# Designing a minibinder for SigV

Our target is the RNA polymerase sigma factor SigV, from Eubacteriales.

Target sequence: MIENIAMKKIKLFNKKQQKYTENELITKAQSGCDESFEKLINTYKEYLYKTAFLYVKNEHDALDIYQETVYKAYINISKLRNVNYFKTWITKILINNVNMKNRHYKKFQDEQVEDYIGEIAYSNIEENIDLYDAIDSLEEKYKTPVILQYFHDLSISQIAEIMDSNENTVKSYIRRAKKKLYDILKEEK

Starting binder: MRTPREYERLFRRAFRRAARILLRAGIRSRRRGDFRDDVRRFFRRFPFFVLEAAPGSPRLFLDTLMDALTKLIIFVPRKLRRSRR

Predicted structure:
């Protein structure tokens, strides 16, 4: 508990330094520096993959969404007017790609999908398959804000921007979604 | 534990997706017809170093694959920008 205060101060300092470095990478990528774009994406690849995986529940589709997201970010990064919003901006691209894939989703997406869903390569998302099933059972309006909040770096304001919604609505959806998840996961334990 | 054949399937599918993205980018740019051949030559040179990572761990394989896919995806649009000049 007491050591947490020192650790929080260290994390805040590192977060500010990371933000300045990231903004420098974004500006260089906007000017055509492909190396800076690669470095920038490298810091987000795990986040992007894990977020996509929460929606699609298989590695093949998560990689497809990752690839489409990287491509669209690359060709459009010069249009990002405020570099401080890069994470929100690239997350909106990812969510749009997920939505497009869901419109075209068929049970016949790839019958071998079930063979590859068994394990999650990145364990930082709750390593519990029950969590994935619980999130998948949520209505779409609850699913997105819960998924986005699961990565601690997104504020209610950022989630509202991604969802084109207001903060009070997002707070309500998150509260109700967490209650639903708690009820589902408690029953299984 | 995933078998070598399962890792190869994941790799091949991801590379096919990258190829489709890049071919779509070439069509949208309305660049010359040799764009498709450039994409094919590029993929022939890069395809298999990712499979060398698979024996190490599922995480290392996935990280290496995503890094390779990122490099491939941005390589072709960059080449299109250069040819415009």
């Amino acid at each position: 508990m007491i050591e947490n205060i020192a650790m929080k101060k260290i994390k805040l300092f590192n977060k500010k330094q990371q933000k300045y470095t990231e903004n420098e990478l974004i500006t260089k990528a906007q000017s055509g520096c492909d190396e800076s774009f690669e470095k920038l994406i490298n810091t987000y690849k795990e986040y992007l993959y894990k977020t996509a995986f929460l929606y699609v529940k298989n590695e093949h589709d998560a990689l497809d969404i990752y690839q489409e997201t990287v491509y669209k970010a690359y060709i459009n990064i010069s249009k990002l007017r405020n570099v401080n919003y890069f994470k929100t901006w690239i997350t909106k691209i990812l969510i749009n790609n997920v939505n497009m894939k869901n419109r075209h989703y068929k049970k016949f997406q790839d019958e071998q999908v079930e063979d590859y869903i068994g394990e999650i390569a990145y364990s930082n998302i709750e390593e519990n398959i029950d969590l994935y099933d619980a999130i998948d059972s949520l209505e779409e309006k609850y699913k997105t804000p819960v998924i986005l909040q699961y990565f601690h770096d997104l504020s209610i304001s950022q989630i509202a921007e991604i969802m084109d919604s207001n903060e009070n609505t997002v707070k309500s959806y998150i509260r109700r979604a967490k209650k639903k998840l708690y009820d589902i996961l408690k029953e299984e334990k | 534990m995933r078998t070598p054949r399962e890792y190869e399937r994941l790799f091949r599918r991801a590379f096919r997706r990258a190829a489709r993205i890049l071919l779509r980018a070439g069509i949208r740019s309305r660049r010359r017809g040799d764009f498709r051949d450039d994409v094919r030559r590029f993929f022939r040179r890069f395809p298999f170093f990712v499979l060398e990572a698979a024996p190490g761990s599922p995480r290392l394989f996935l990280d290496t694959l995503m890094d390779a896919l990122t490099k491939l995806i941005i390589f072709v649009p960059r080449k299109l920008r250069r040819s415009r000049r």

Every structure and binding effect we discuss is computed rather than measured.

## 1. P58L

Following P58L, predicted affinity falls sharply relative to our baseline, the starting design. This proline in the binder's fourth helix only grazes target A121, yet with leucine the complex cannot be modelled reliably. Perhaps proline matters for shaping the backbone.

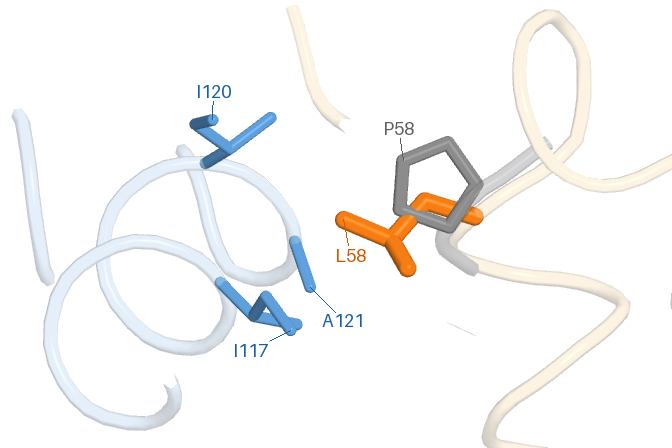
P58L near target I117, I120 and A121, with the old side chain gray, the new one orange and target residues blue. Each close-up shows one of several predicted models, with close polar atoms joined by dashes; the text counts only contacts that most of the models share.

## 2. A18T

A18T probably impairs binding. In the binder's first helix, A18 makes a backbone hydrogen bond with target Q67. Threonine still hydrogen-bonds to Q67, but its branched side chain may fit poorly here. We keep alanine.

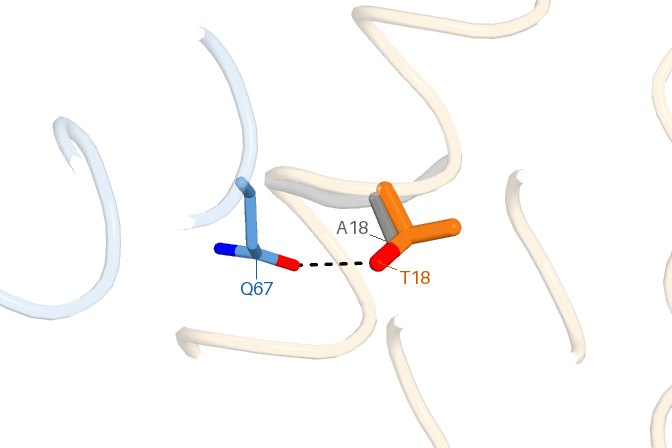
A18T beside target Q67.

## 3. D63S

The binder with D63S should bind much more avidly than the baseline. This fourth-helix position trades a hydrogen bond to target Y122 for hydrogen bonding to target K45, against which binder D67 now also packs. A small, neutral hydroxyl may let the helix settle better beside that lysine. This mutant becomes our baseline.

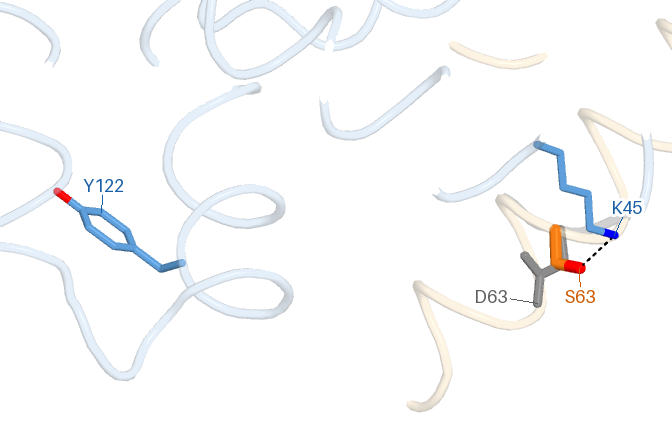
D63S with target K45 and Y122.

## 4. L10I/L51M/P77L

L10I/L51M/P77L yields a looser predicted binder, so the baseline stands. In the first helix, L10 lies against target E59, H60 and L63, while isoleucine retains only H60. Binder position 51 stays off the interface, and L77 adds target Y71 to proline's contact with Y74. Lost packing at position 10 could be responsible, but we cannot separate the mutations.

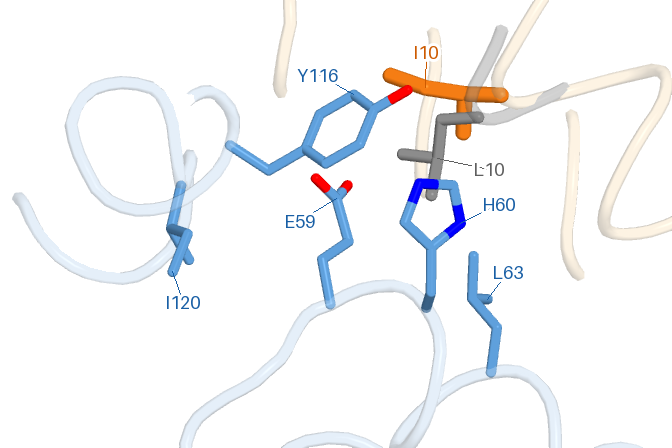
L10I with target E59, H60, L63, Y116 and I120.

## 5. A18L

With A18L, computed affinity drops far below the baseline. The backbone hydrogen bond to target Q67 survives, so the contacts offer little explanation. Taken with threonine, this suggests limited room for anything larger than alanine.

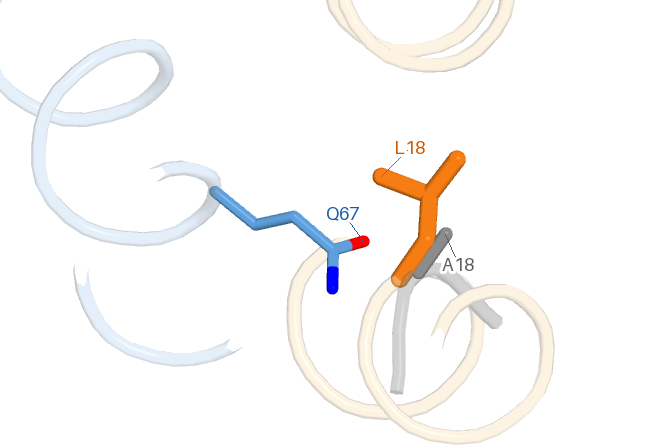
A18L beside target Q67.

## 6. R17L/D67L/R81M

R17L/D67L/R81M probably impairs binding severely, and no dependable arrangement of the complex emerges. In the baseline, binder R17 pairs with target E68, binder D67 with target K45, and binder R81 with target D34. Hydrophobic replacements cannot form these salt bridges, though we cannot tell which loss matters most.

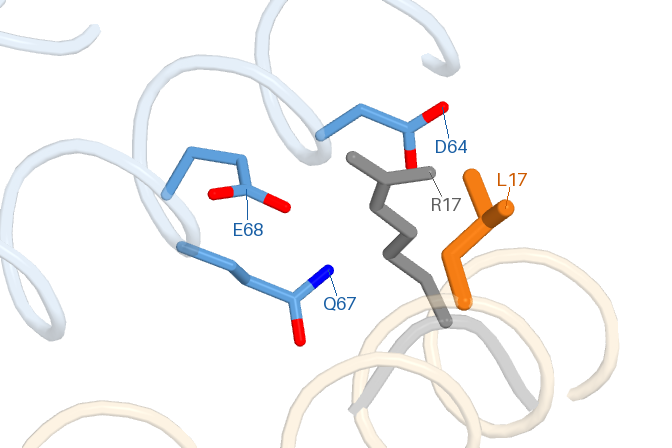
R17L near target D64, Q67 and E68, with the mutant laid onto the earlier design's pose.

## 7. R13K/I21A/L62Y

The R13K/I21A/L62Y mutant should bind far less avidly than the baseline, and its placement is uncertain. Originally, binder R13 bridges to target D61 and D64, binder I21 covers target Q67, E68 and Y71, and binder L62 rests against target Y49. Altered charge geometry, a cavity or crowding could each contribute.

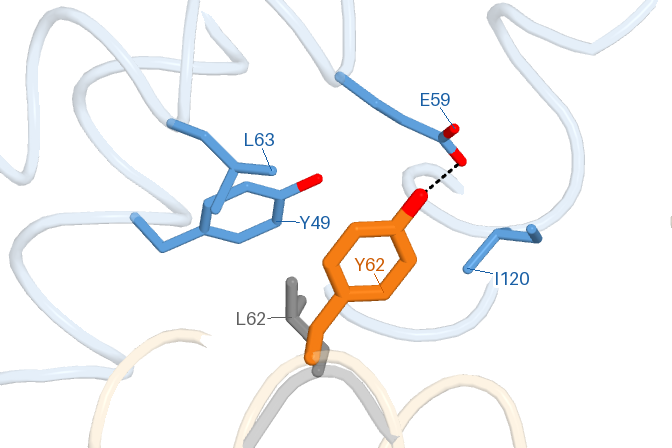
L62Y among target Y49, E59, L63 and I120.

## 8. R59D

R59D yields a binder predicted to be about equivalent to the baseline. This fourth-helix position loses its salt bridge to target E46, the binder shifts, and its T70 meets target V70. That bridge seems dispensable, but with no gain we retain arginine.

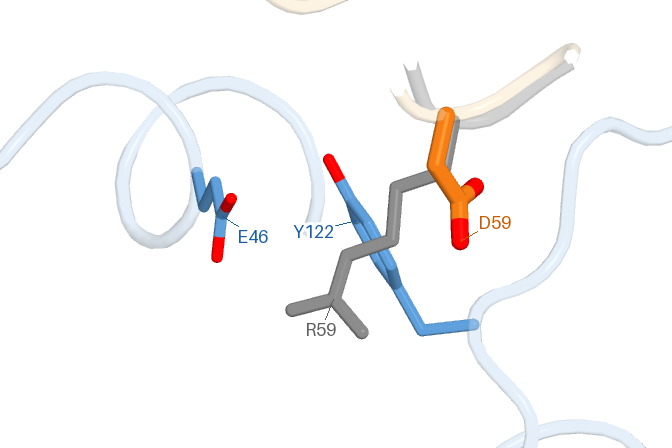
R59D with target E46 and Y122.

## 9. P58L

Following P58L, now on the D63S baseline, predicted affinity again decreases steeply. Proline has no stable target contact here. Leucine brushes target E59, while binder L10 loses target L63, suggesting a disturbance that spreads beyond the mutated site.

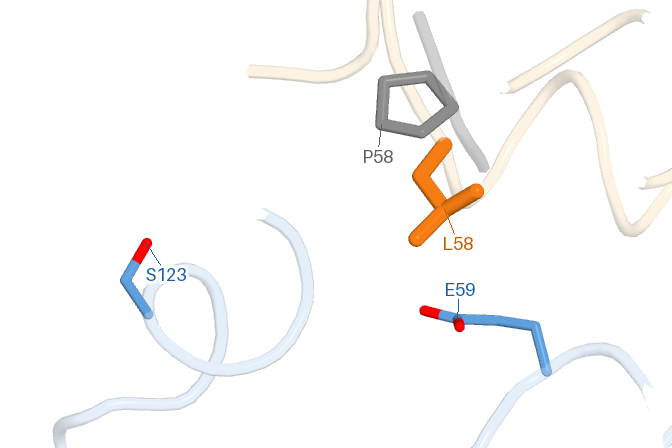
P58L near target E59 and S123.

## 10. R2K

R2K probably weakens binding greatly. From the binder's N-terminal loop, R2 forms a salt bridge with target E59, makes a backbone hydrogen bond with E119 and lies against I120. Lysine keeps only the salt bridge. Charge alone therefore seems insufficient, and arginine's reach and broad guanidinium group may matter.

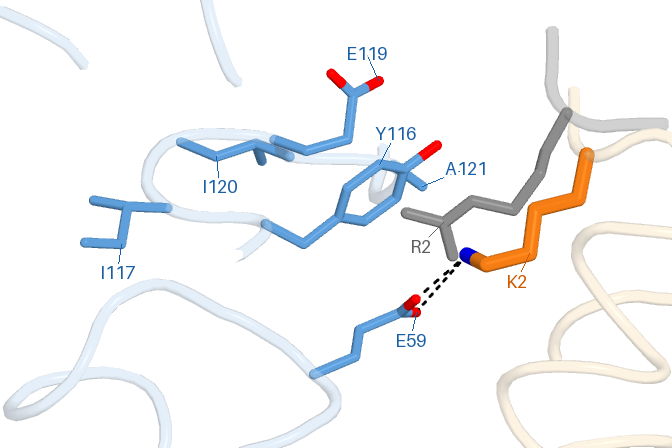
R2K with target E59, E119, I120 and neighbouring residues.

## 11. R2E

With R2E, the binder should bind much less avidly than the baseline. Glutamate keeps none of arginine's contacts, and binder E6 now sits near target E119, a like charge. This acidic patch plausibly repels another carboxylate. R2 stays.

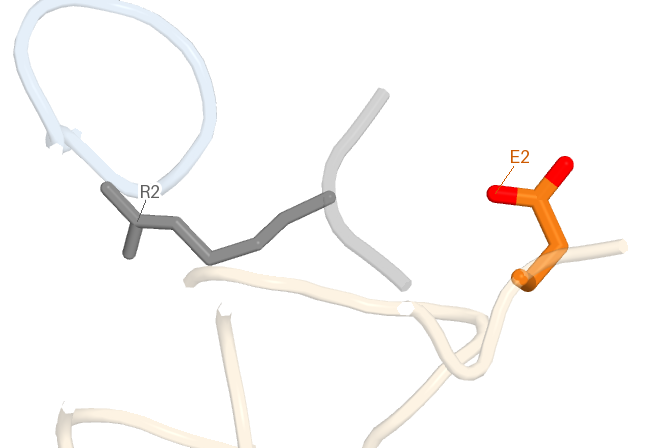
R2E, with the old binder laid onto the new pose and no target residue close enough to draw.

## 12. I21R/D34E/P77L

I21R/D34E/P77L yields a tighter predicted binder and becomes our baseline. In the first helix, R21 preserves isoleucine's packing against target Q67, E68 and Y71, while adding salt bridges to D64 and E68 and a hydrogen bond to Q67. Arginine suits such a site, offering a long greasy stem and a charged tip.

Binder E34 stays off the interface, and L77 spans target Y71 and Y74. Elsewhere, binder R28 gains a hydrogen bond to target Y71, while binder R13 loses its bridges to target D61 and D64. R21 is an appealing explanation, but no mutant isolates it.

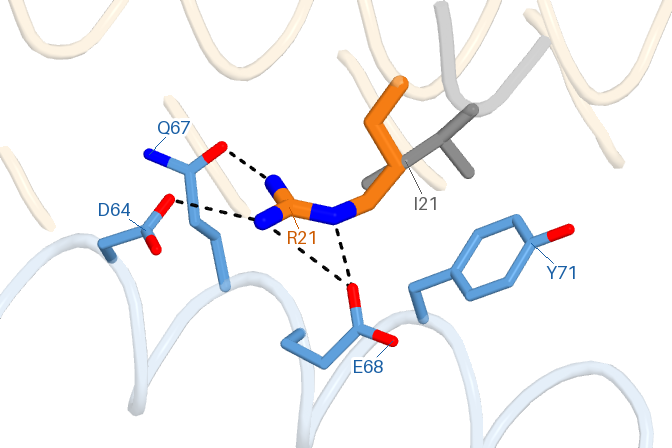
I21R with target D64, Q67, E68 and Y71.

## 13. A18L

Following A18L on this new baseline, modelled affinity falls sharply. Leucine presses against target Q67 in place of the backbone hydrogen bond. Binder R21 loses its own hydrogen bond to Q67, and binder R17 its bridge to target D64. The extra bulk appears to unsettle the neighbouring polar network.

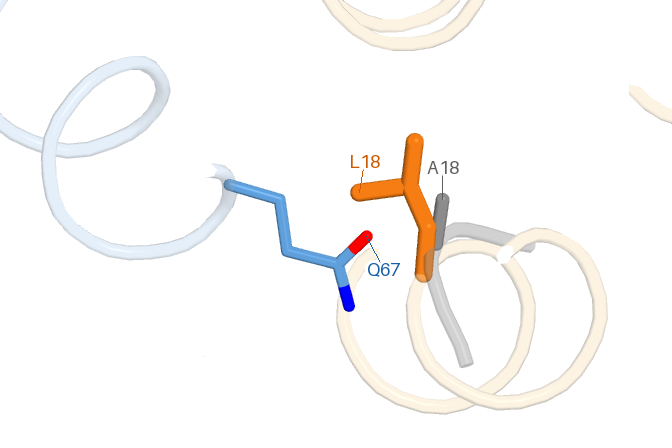
A18L beside target Q67.

## 14. R9H

R9H probably makes little difference to binding. Either side chain only skims target H60 from the first helix, which may explain the tolerance. We leave the baseline as it is.

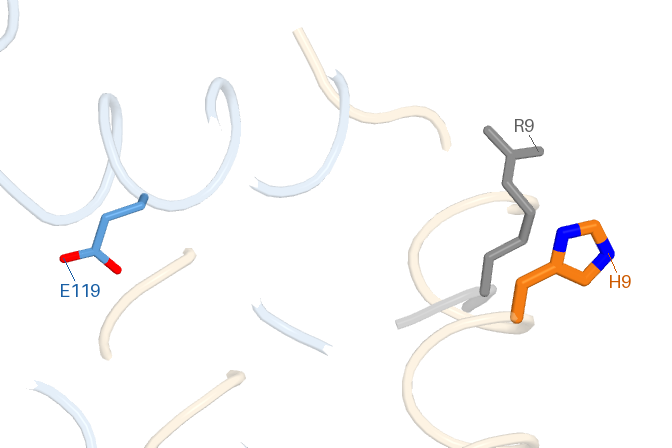
R9H near target E119.

## 15. R31L/P58L/K71R

The R31L/P58L/K71R mutant should bind far less avidly than the baseline. Binder position 31 remains away from the target, R71 preserves lysine's salt bridge to target E38, and L58 meets target A121. But the binder shifts: its L10 loses target L63, and its A14 loses a backbone hydrogen bond to target Q67. Given its behaviour alone, we suspect P58L.

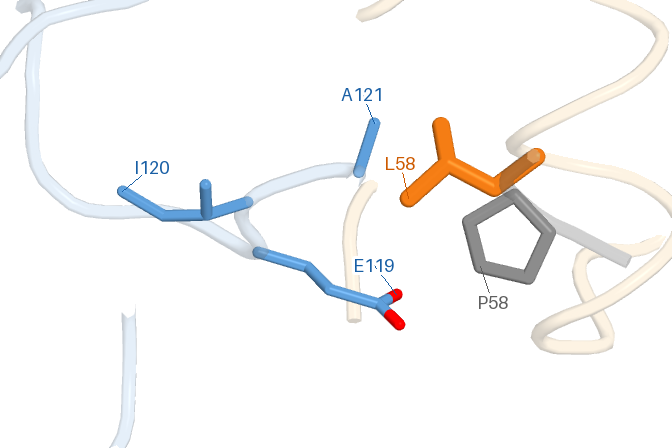
P58L near target E119, I120 and A121.

## 16. P58L/R59D/K71R

P58L/R59D/K71R yields a much looser binder in the prediction. Binder L58 grazes target E59, position 59 has no lasting contact before or after, and R71 still pairs with target E38. The same L10 and A14 contacts disappear. R59D alone was neutral earlier, so suspicion returns to P58L, although K71R is never tested separately.

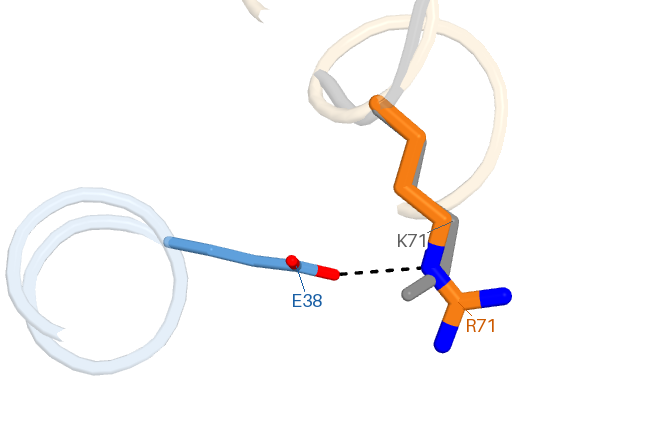
K71R beside target E38.

## 17. R16W/D67Q/I74V

Following R16W/D67Q/I74V, expected affinity decreases greatly. Binder W16 makes no steady target contact, and V74 keeps isoleucine's partners, target D34, F37, E38 and Y74. Neutral Q67 on the binder gives up the salt bridge to target K45, merely brushing it and N42. That loss is a plausible cause, though the other mutations may contribute.

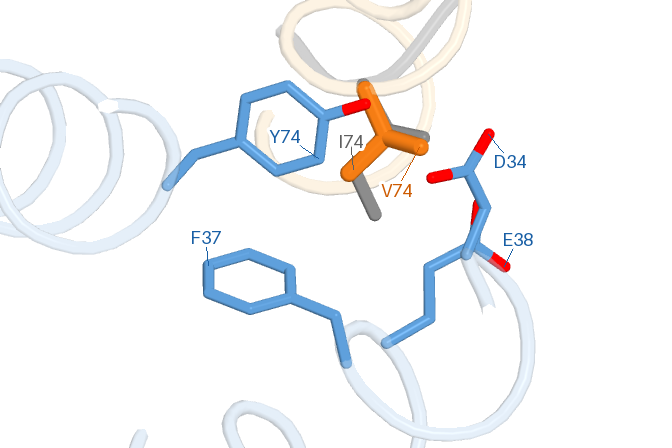
I74V with target D34, F37, E38 and Y74.

## 18. M66Y

M66Y probably impairs binding drastically, leaving no trustworthy model of the complex. From the fourth helix, M66 nestles among target K45, Y49 and Y66. Flexible methionine can adapt to this pocket, whereas a rigid aromatic ring may not fit. We keep methionine.

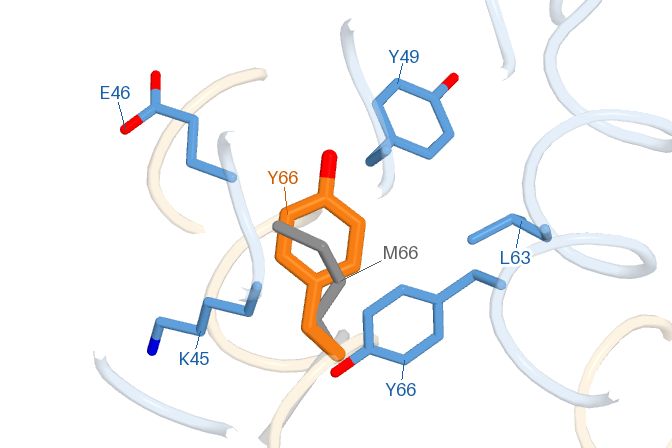
M66Y among target K45, E46, Y49, L63 and Y66.

## The resulting design

Our best design carries I21R/D34E/D63S/P77L. It has a confidently modelled interface and is predicted to bind far better than the starting design.

Final sequence: MRTPREYERLFRRAFRRAARRLLRAGIRSRRRGEFRDDVRRFFRRFPFFVLEAAPGSPRLFLSTLMDALTKLIIFVLRKLRRSRR

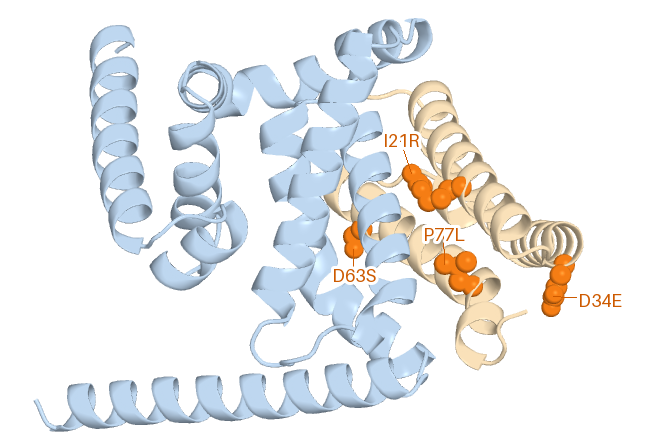
The final complex, with the target pale blue, the binder pale orange and side chains that differ from the start as orange spheres.

So what does SigV want? Along the binder's first helix, the predictions favor arginines at 17 and 21 facing target D64 and E68, leucine at 10 against target H60 and L63, and a small alanine at 18 beside target Q67. In the preceding loop, they favor arginine at 2, near target E59.

Along the fourth helix, they favor proline at 58, serine at 63 beside target K45, and flexible methionine at 66. The favored design also pairs its D67 with target K45 and its K71 with target E38, and sets its I73, I74 and L77 against the aromatic surface of target F37, Y71 and Y74.

The clearest evidence comes from the single mutations at binder positions 2, 18, 58, 63 and 66, while the rest relies on combined mutations or modelled contacts. The predictions argue against lysine or glutamate at 2, added bulk at 18, leucine at 58 and tyrosine at 66, and more tentatively against removing the charge at 67.